Biochemist: The target is an expansin-like EG45 domain-containing protein from Pentapetalae.

Target sequence: MLDFSSSFCDILKNRMPVFLCFLFLIISSATGCDRCVHQSKVAYFSKASALSTGACGYGSMAIGFNSGHLAAAVSSLYKDGAGCGACFQIRCKNTALCSSRGTRVVVTDLNKNNQTDFVLSSRAFMAMANKGMGQDILKHGILDVEYKR

Starting minibinder: DDWDDDDEDNMTEEEREFDREIYRRFREALREGDESGMREAAQEAYNYVFGGDPDDNYPLSDDMFAELDDFLKELFQ

Predicted starting complex, target first:
């Protein structure tokens, strides 16, 4: 298996105390909700590019992170590099095409195009699809999604 | 909230099948000293992550292959 563990996002969760995650959820309700569901759009990398040029500096080894479920995040989520390694759950809103499970992605790059909050690896984009619909979902190019941290 | 947040396994069935085959091919090539086979397996894994368009064949550079090769060998040792 190329999977370095069950997933890269799960490894990051294990390095953070569960208590801190719980406090984060409680505190967020007072000033806005960092864990709120957000409405947006996502695209995918339709043309391959060198992973070594990713803004987070992870290089080609990022292909093995999080089972290959990677994302470039828009500047407000990339946060000048502070967003590198952050995990998001994303699901597409077209229930005929996409499962309610969605997929978890890890931020490895900056998305300079403001049309979408994320640009996903093809593997991650296909992982949002209902079983057997991975190739069909690619034909859509850009999808309306919900995401949360 | 109807999100499925408790799913520890982020992989689809299609991804698991692909990864098993790539692992099998890479392990076989490594045991036989078949560098061409190892490079082919690494190339297909890379394309699966980023490819989706027939024009998306981005040939791995020697540096990228060396990084992936070291990573894959560590997983199998």
């Amino acid at each position: 298996m190329l999977d370095f563990s069950s997933s890269f996002c799960d490894i990051l969760k294990n390095r953070m105390p569960v208590f801190l995650c719980f406090l984060f959820l409680i505190i967020s309700s007072a000033t806005g909700c960092d864990r709120c569901v957000h409405q947006s759009k996502v695209a995918y990398f339709s043309k391959a590019s060198a992973l070594s040029t990713g803004a987070c500096g992870y290089g080609s080894m990022a292909i093995g992170f999080n089972s290959g479920h990677l994302a470039a995040a828009v500047s407000s989520l990339y946060k000048d590099g502070a967003g590198c390694g952050a995990c998001f759950q994303i699901r597409c809103k077209n229930t005929a095409l996409c499962s309610s499970r969605g997929t978890r992605v890890v931020v490895t790059d900056l998305n300079k195009n403001n049309q979408t909050d994320f640009v996903l690896s093809s593997r991650a984009f296909m992982a949002m699809a209902n079983k057997g619909m991975g190739q069909d979902i690619l034909k859509h190019g850009i999808l309306d999604v919900e995401y949360k941290r | 909230d109807d999100w499925d947040d408790d799913d520890e396994d982020n992989m689809t069935e299609e991804e698991r099948e692909f990864d098993r085959e790539i692992y099998r091919r890479f392990r076989e090539a490594l045991r036989e000293g078949d560098e061409s086979g190892m490079r082919e397996a690494a190339q297909e894994a890379y394309n699966y992550v980023f490819g989706g368009d027939p024009d998306d064949n981005y040939p791995l550079s020697d540096d990228m292959f060396a990084e992936l090769d070291d990573f894959l060998k560590e997983l199998f040792q």

All structures and binding effects here are computed rather than measured.

What is your verdict on glutamine in place of binder Asp7 and aspartate in place of Thr12: help, hindrance or neither?

Structural biologist: A large predicted hindrance. Asp7 grazes target Arg104 and Thr12 rests against target Ala127, but the mutant has no reliable placement. Neither substitution can be blamed alone, and the starting design remains the running best.

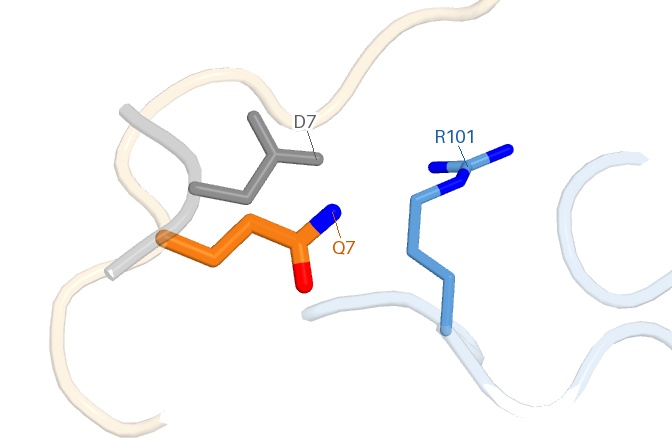
Glutamine in place of binder Asp7 near target Arg101, with the old side chain gray, the new orange and target residues blue. Throughout, dashed lines are the polar contacts of just the one model drawn; the text counts only contacts that most of the models share.

Biochemist: Do leucine in place of Ala45 and glutamine in place of Glu67 improve binding?

Structural biologist: Yes, predicted binding goes up, making this the running best. Gln67 keeps glutamate's hydrogen bonds to target Ser60, so they apparently need no charge. Leu45 brushes target Arg123 as well as Ile63, while binder Glu15 loses its salt bridge to Arg123. These contacts don't readily explain the gain.

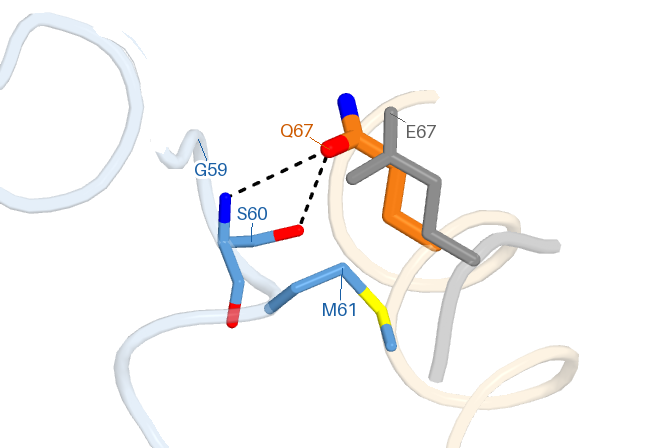
Glutamine in place of binder Glu67, with target Gly59, Ser60 and Met61.

Biochemist: Do leucine in place of Arg16 and lysine in place of Asp19 weaken binding?

Structural biologist: Yes, predicted binding is far weaker, with no dependable pose. Arg16 has no steady partner, but Asp19 pairs with target Arg123, which lysine would probably repel.

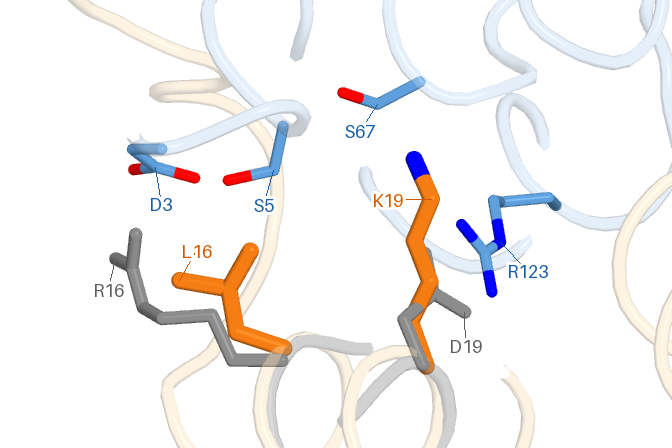
Leucine and lysine in place of binder Arg16 and Asp19, overlaid on the earlier pose near target Ser67 and Arg123.

Biochemist: Would tyrosine in place of Glu13, glutamine in place of Asp19 and histidine in place of Tyr58 be worth keeping?

Structural biologist: No, modelled binding declines sharply and the placement becomes uncertain. The old residues engage target Lys131, Arg123 and Lys47, respectively. Removing acids from salt bridges is a plausible cause.

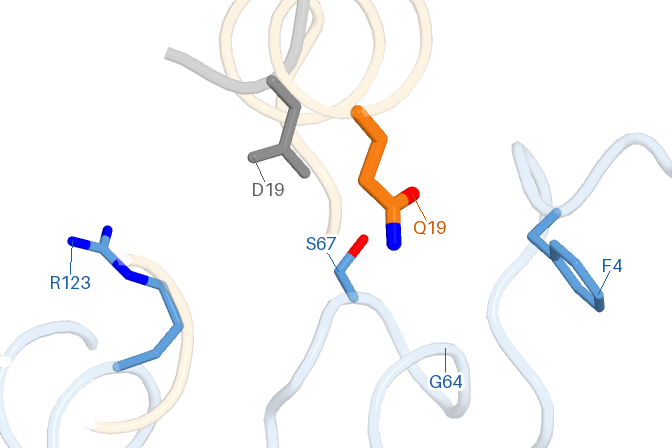
Glutamine in place of binder Asp19, with target Ser67 and Arg123.

Biochemist: Do glutamine in place of Glu8, arginine in place of Glu15 and phenylalanine in place of Tyr46 leave binding unchanged?

Structural biologist: No, predicted binding plummets, and no trustworthy pose emerges. Glu8's backbone bonds to target Arg104, Glu15 to target His69, and Tyr46 to target Ala48's backbone. Phenylalanine lacks the bonding hydroxyl, and Arg15 would bring positive charge beside target Arg123; either could hurt.

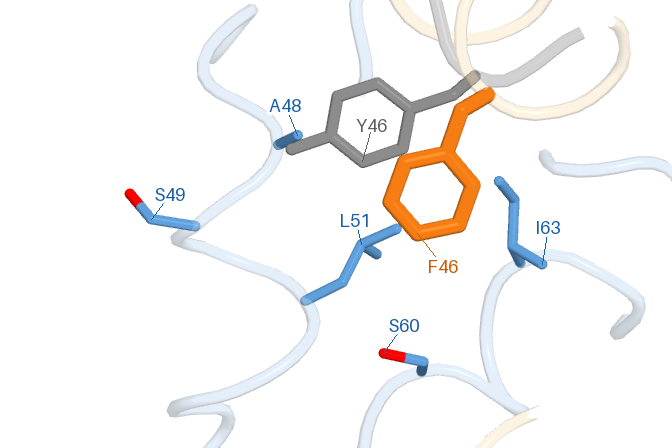
Phenylalanine in place of binder Tyr46, with target Ala48, Leu51 and Ile63.

Biochemist: Your verdict on tyrosine in place of Asp5 and serine in place of Met11?

Structural biologist: Neither help nor hindrance, by prediction. Asp5 only skims target Gln89, whereas Tyr5 lies against target Arg101 and hydrogen-bonds to it. The smaller Ser11 gives up most of methionine's contact with target Ser67, so the effects may cancel. Neither is kept.

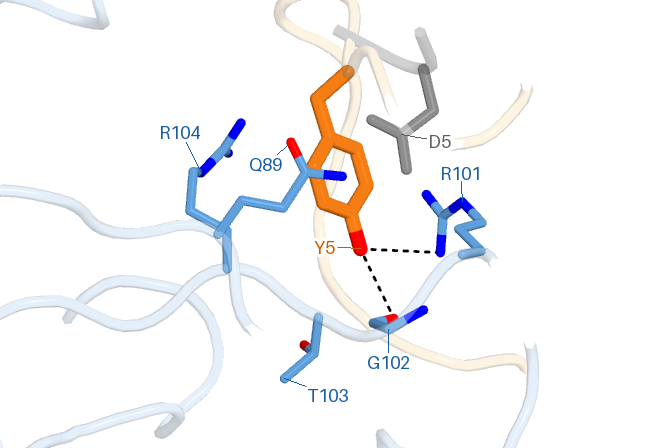
Tyrosine in place of binder Asp5, with target Gln89 and Arg101.

Biochemist: Do tyrosine in place of Asn10 and alanine in place of Leu45 make it bind better?

Structural biologist: No, computed binding stays about the same, so the running best stands. Asn10 hydrogen-bonds to target His69, Thr103 and Arg104. Tyr10 bonds to target Gln89 and Arg104 and spreads its packing to Arg101 and Thr103, perhaps an even trade. Ala45 no longer reaches target Arg123, while binder Glu15 regains its salt bridge there.

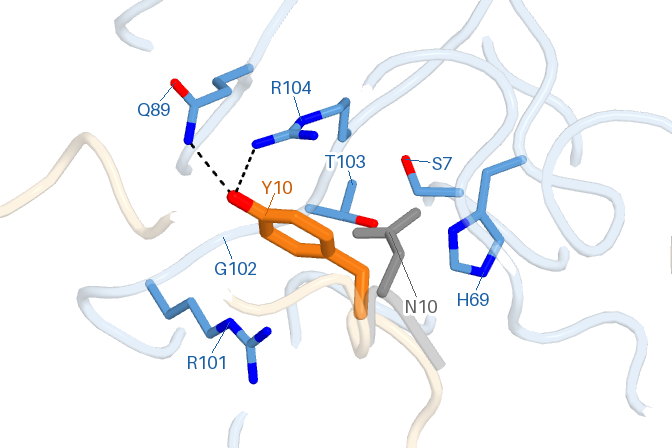
Tyrosine in place of binder Asn10, with target His69, Gln89, Thr103 and Arg104.

Biochemist: Do aspartate in place of Glu13 and phenylalanine in place of Asn57 make a weaker binder?

Structural biologist: No, predicted binding is essentially unchanged. The shorter acid still pairs with target Lys131, and neither residue at binder position 57 finds a lasting partner. Both substitutions are dropped.

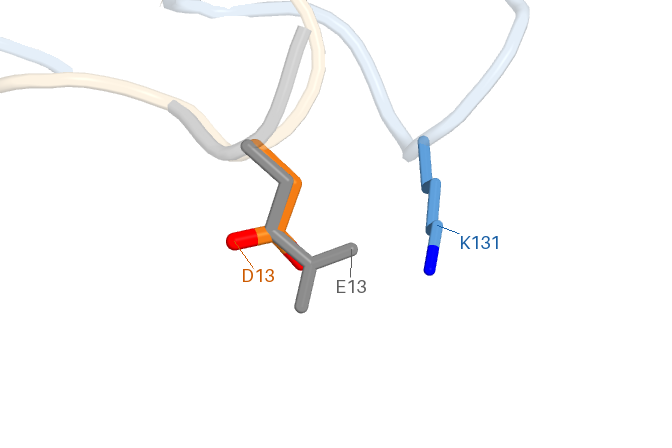
Aspartate in place of binder Glu13, with target Lys131.

Biochemist: Would aspartate in place of Glu15 and phenylalanine in place of Val49 be worth adopting?

Structural biologist: No, expected binding declines steeply, without a credible pose. Val49 nestles against target Ile63, Gly68 and Arg123, its backbone bonded to that of Ser122 and Arg123. A bulky ring may not fit there, though shortening Glu15 could also cost its bond to target His69.

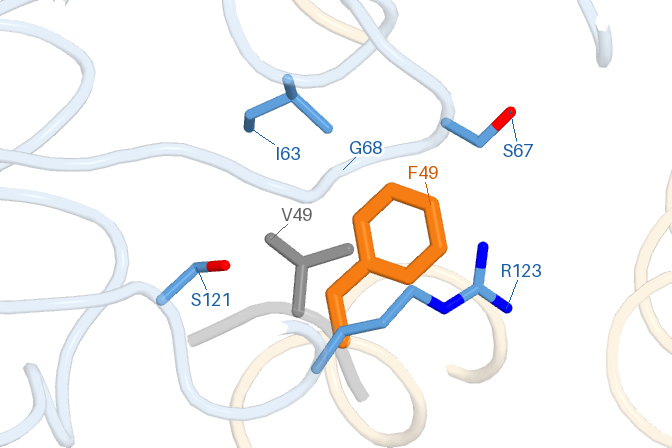
Phenylalanine in place of binder Val49, with target Ile63, Gly68 and Arg123.

Biochemist: Is binding unchanged with phenylalanine in place of Glu13 and tryptophan in place of Phe50?

Structural biologist: No, predicted binding goes down. Phe13 forfeits the salt bridge to target Lys131. Trp50 keeps target Leu51 and Leu70 but exchanges Ala48 and Ile63 for Phe45 and a backbone bond to Ser122. Either the lost charge or the larger ring might be responsible.

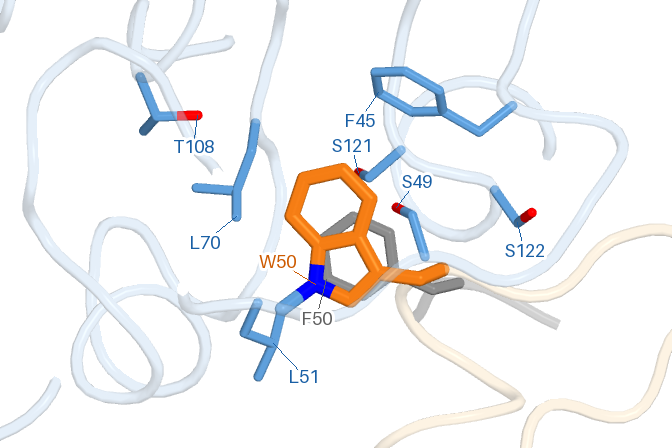
Tryptophan in place of binder Phe50, with target Phe45, Leu51 and Leu70.

Biochemist: Are leucine in place of Glu15 and glutamate in place of Gln67 a help, a hindrance or neither?

Structural biologist: A severe predicted hindrance, leaving the pose unresolved. Glu67 bonds to target Ser60 in the starting design, just as glutamine does, so suspicion falls on Leu15, which cannot replace glutamate's hydrogen bond to target His69.

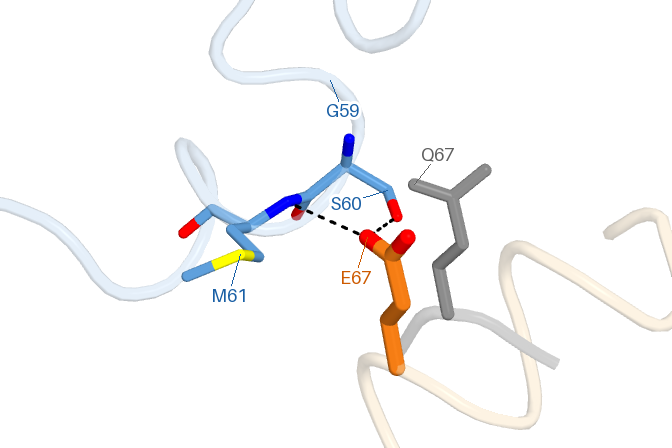
Glutamate in place of binder Gln67, with target Ser60 and Met61.

Biochemist: Do valine in place of Asp4 and glutamate in place of Met64 improve binding?

Structural biologist: Yes, modelled binding rises, and this becomes the running best. Asp4 has no regular contact, whereas Val4 sits against target Thr103 and Arg104, its backbone bonding to Gln89 and Arg101. Valine favors extended chains, which may help neighboring binder backbone bond to Arg104. Glu64 retains methionine's packing against target Ser52 and adds a hydrogen bond. Both could contribute.

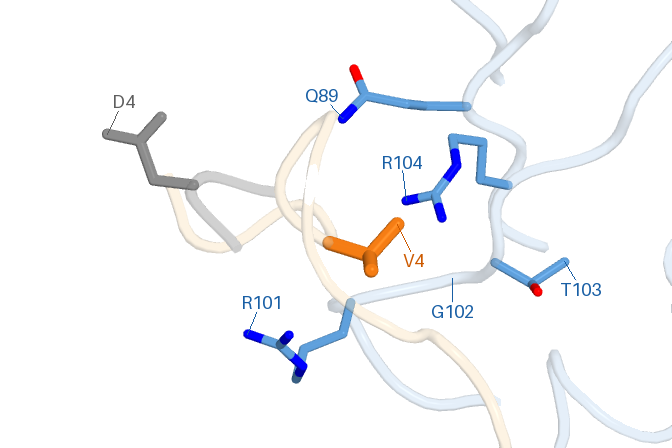
Valine in place of binder Asp4, with the old binder overlaid on the new pose near target Gln89, Arg101 and Thr103.

Biochemist: Do methionine in place of Glu64 and asparagine in place of Leu68 weaken binding?

Structural biologist: Yes, it is predicted to be much weaker. Met64 loses the hydrogen bond to target Ser52 and leans on Ser60. Leu68 covers target Ser60 and Ile63, but Asn68 only grazes Ser60 and Met61, probably being too polar for the isoleucine.

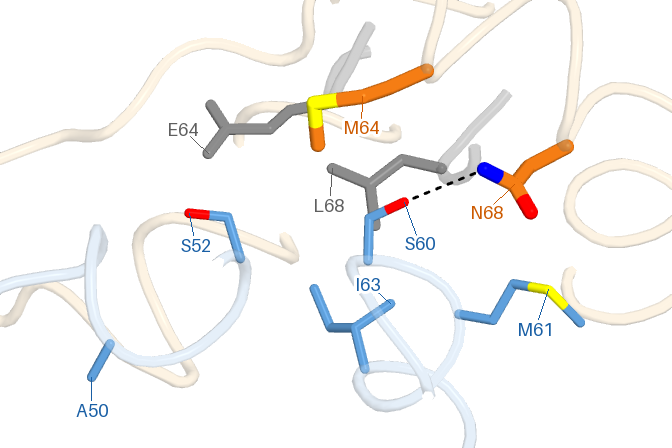
Methionine and asparagine in place of binder Glu64 and Leu68, with target Ser52, Ser60 and Ile63.

Biochemist: Would asparagine in place of both Asp6 and Gly51 be worth keeping?

Structural biologist: Yes, predicted binding improves, and both join the running best. Asn6 loses aspartate's bond to target Gln89 but keeps the backbone bond to Arg104. Asn51 adds only glancing contacts with target Phe45 and Lys47. The benefit may be indirect, since binder Tyr48 and Val49 gain backbone bonds to target Ser122.

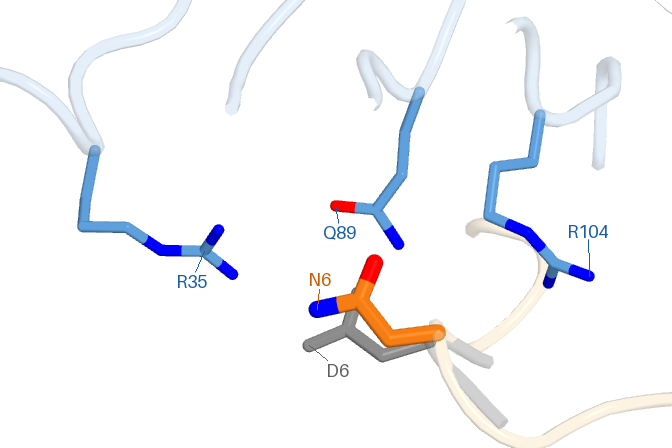
Asparagine in place of binder Asp6, with target Gln89 and Arg104.

Biochemist: Do aspartate in place of Glu15, glutamate in place of Pro59 and isoleucine in place of Leu68 leave binding unchanged?

Structural biologist: No, computed binding goes up, and all three are carried forward. Asp15 trades the bond to target His69 for a salt bridge with Arg123. Ile68 stays against target Ile63 and adds Ser60, while binder position 59 remains unengaged. None is tested alone, but Asp15's presence here suggests that Phe49 is the trouble in their earlier pairing.

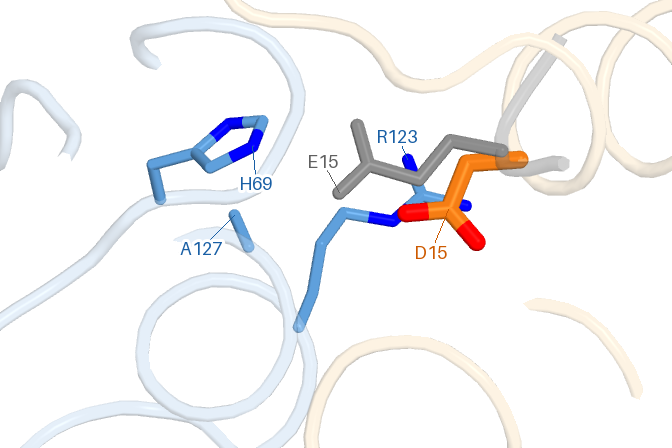
Aspartate in place of binder Glu15, with target His69 and Arg123.

Biochemist: Your verdict on proline in place of Glu8, asparagine in place of Asp56 and lysine in place of Glu64?

Structural biologist: A major predicted hindrance. Pro8 loses the salt bridge to target Arg101 and the backbone bond to Arg104. Asn56 loses the salt bridge to target Lys47, and Lys64 touches target Ser52 without bonding. Removing acids probably suits this basic surface poorly.

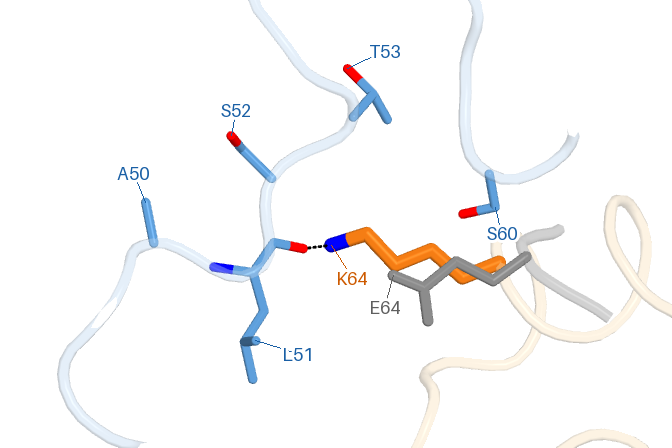
Lysine in place of binder Glu64, with target Ser52 and Ser60.

Biochemist: Do glutamine in place of Asp1 and tyrosine in place of Asp7 improve binding?

Structural biologist: No, it is expected to bind worse. Gln1 gives up the salt bridge to target Arg91. Unlike the barely engaged Asp7, Tyr7 lies across target Gln89, Arg101, Thr103 and Arg104, but binder Asp2 and Val4 lose backbone bonds to Arg101. The ring may displace its own neighbors.

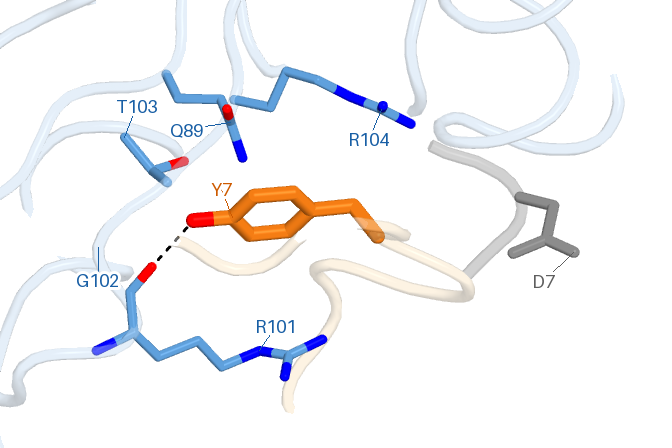
Tyrosine in place of binder Asp7, with the old binder overlaid on the new pose near target Gln89, Arg101 and Arg104.

Biochemist: Which design is best overall?

Structural biologist: The one carrying Val4, Asn6, Asp15, Leu45, Asn51, Glu59, Glu64, Gln67 and Ile68. Its interface is confidently modelled, and its predicted binding is far better than the starting design's.

Final sequence: DDWVDNDEDNMTEEDREFDREIYRRFREALREGDESGMREAAQELYNYVFNGDPDDNYELSDDEFAQIDDFLKELFQ

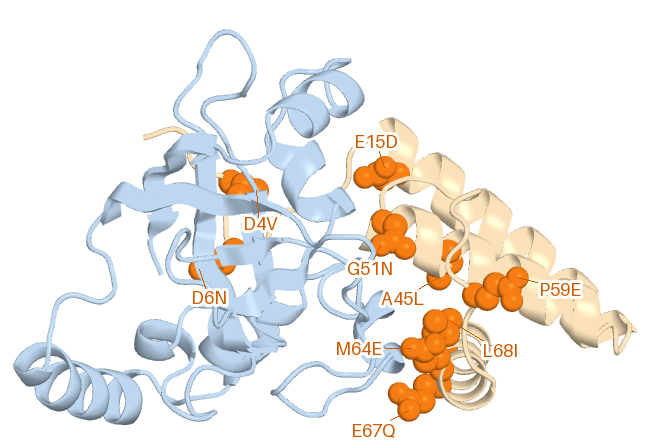
The final complex, with the target pale blue, the binder pale orange and substituted side chains as orange spheres.

Biochemist: What does this target want from a binder?

Structural biologist: The predictions favor acids facing its basic residues: binder positions 15 and 19 at target Arg123, 1 at Arg91, 2 and 8 at Arg101, and 56 at Lys47. They also favor hydrogen-bonding side chains at binder positions 64 and 67, facing target Ser52 and Ser60.

Binder Tyr46, Val49, Phe50 and Ile68 cover the hydrophobic patch around target Leu51 and Ile63. Binder Val4 supplies packing and backbone bonds, while Trp3, never varied, lies against target Val37, Arg91 and Tyr147.

Since every mutant combines substitutions, individual lessons are inferences. Still, the predictions argue against losing the acids at binder positions 15 and 19, enlarging 49 or 50, making 68 polar, or adding a ring at the expense of existing backbone bonds.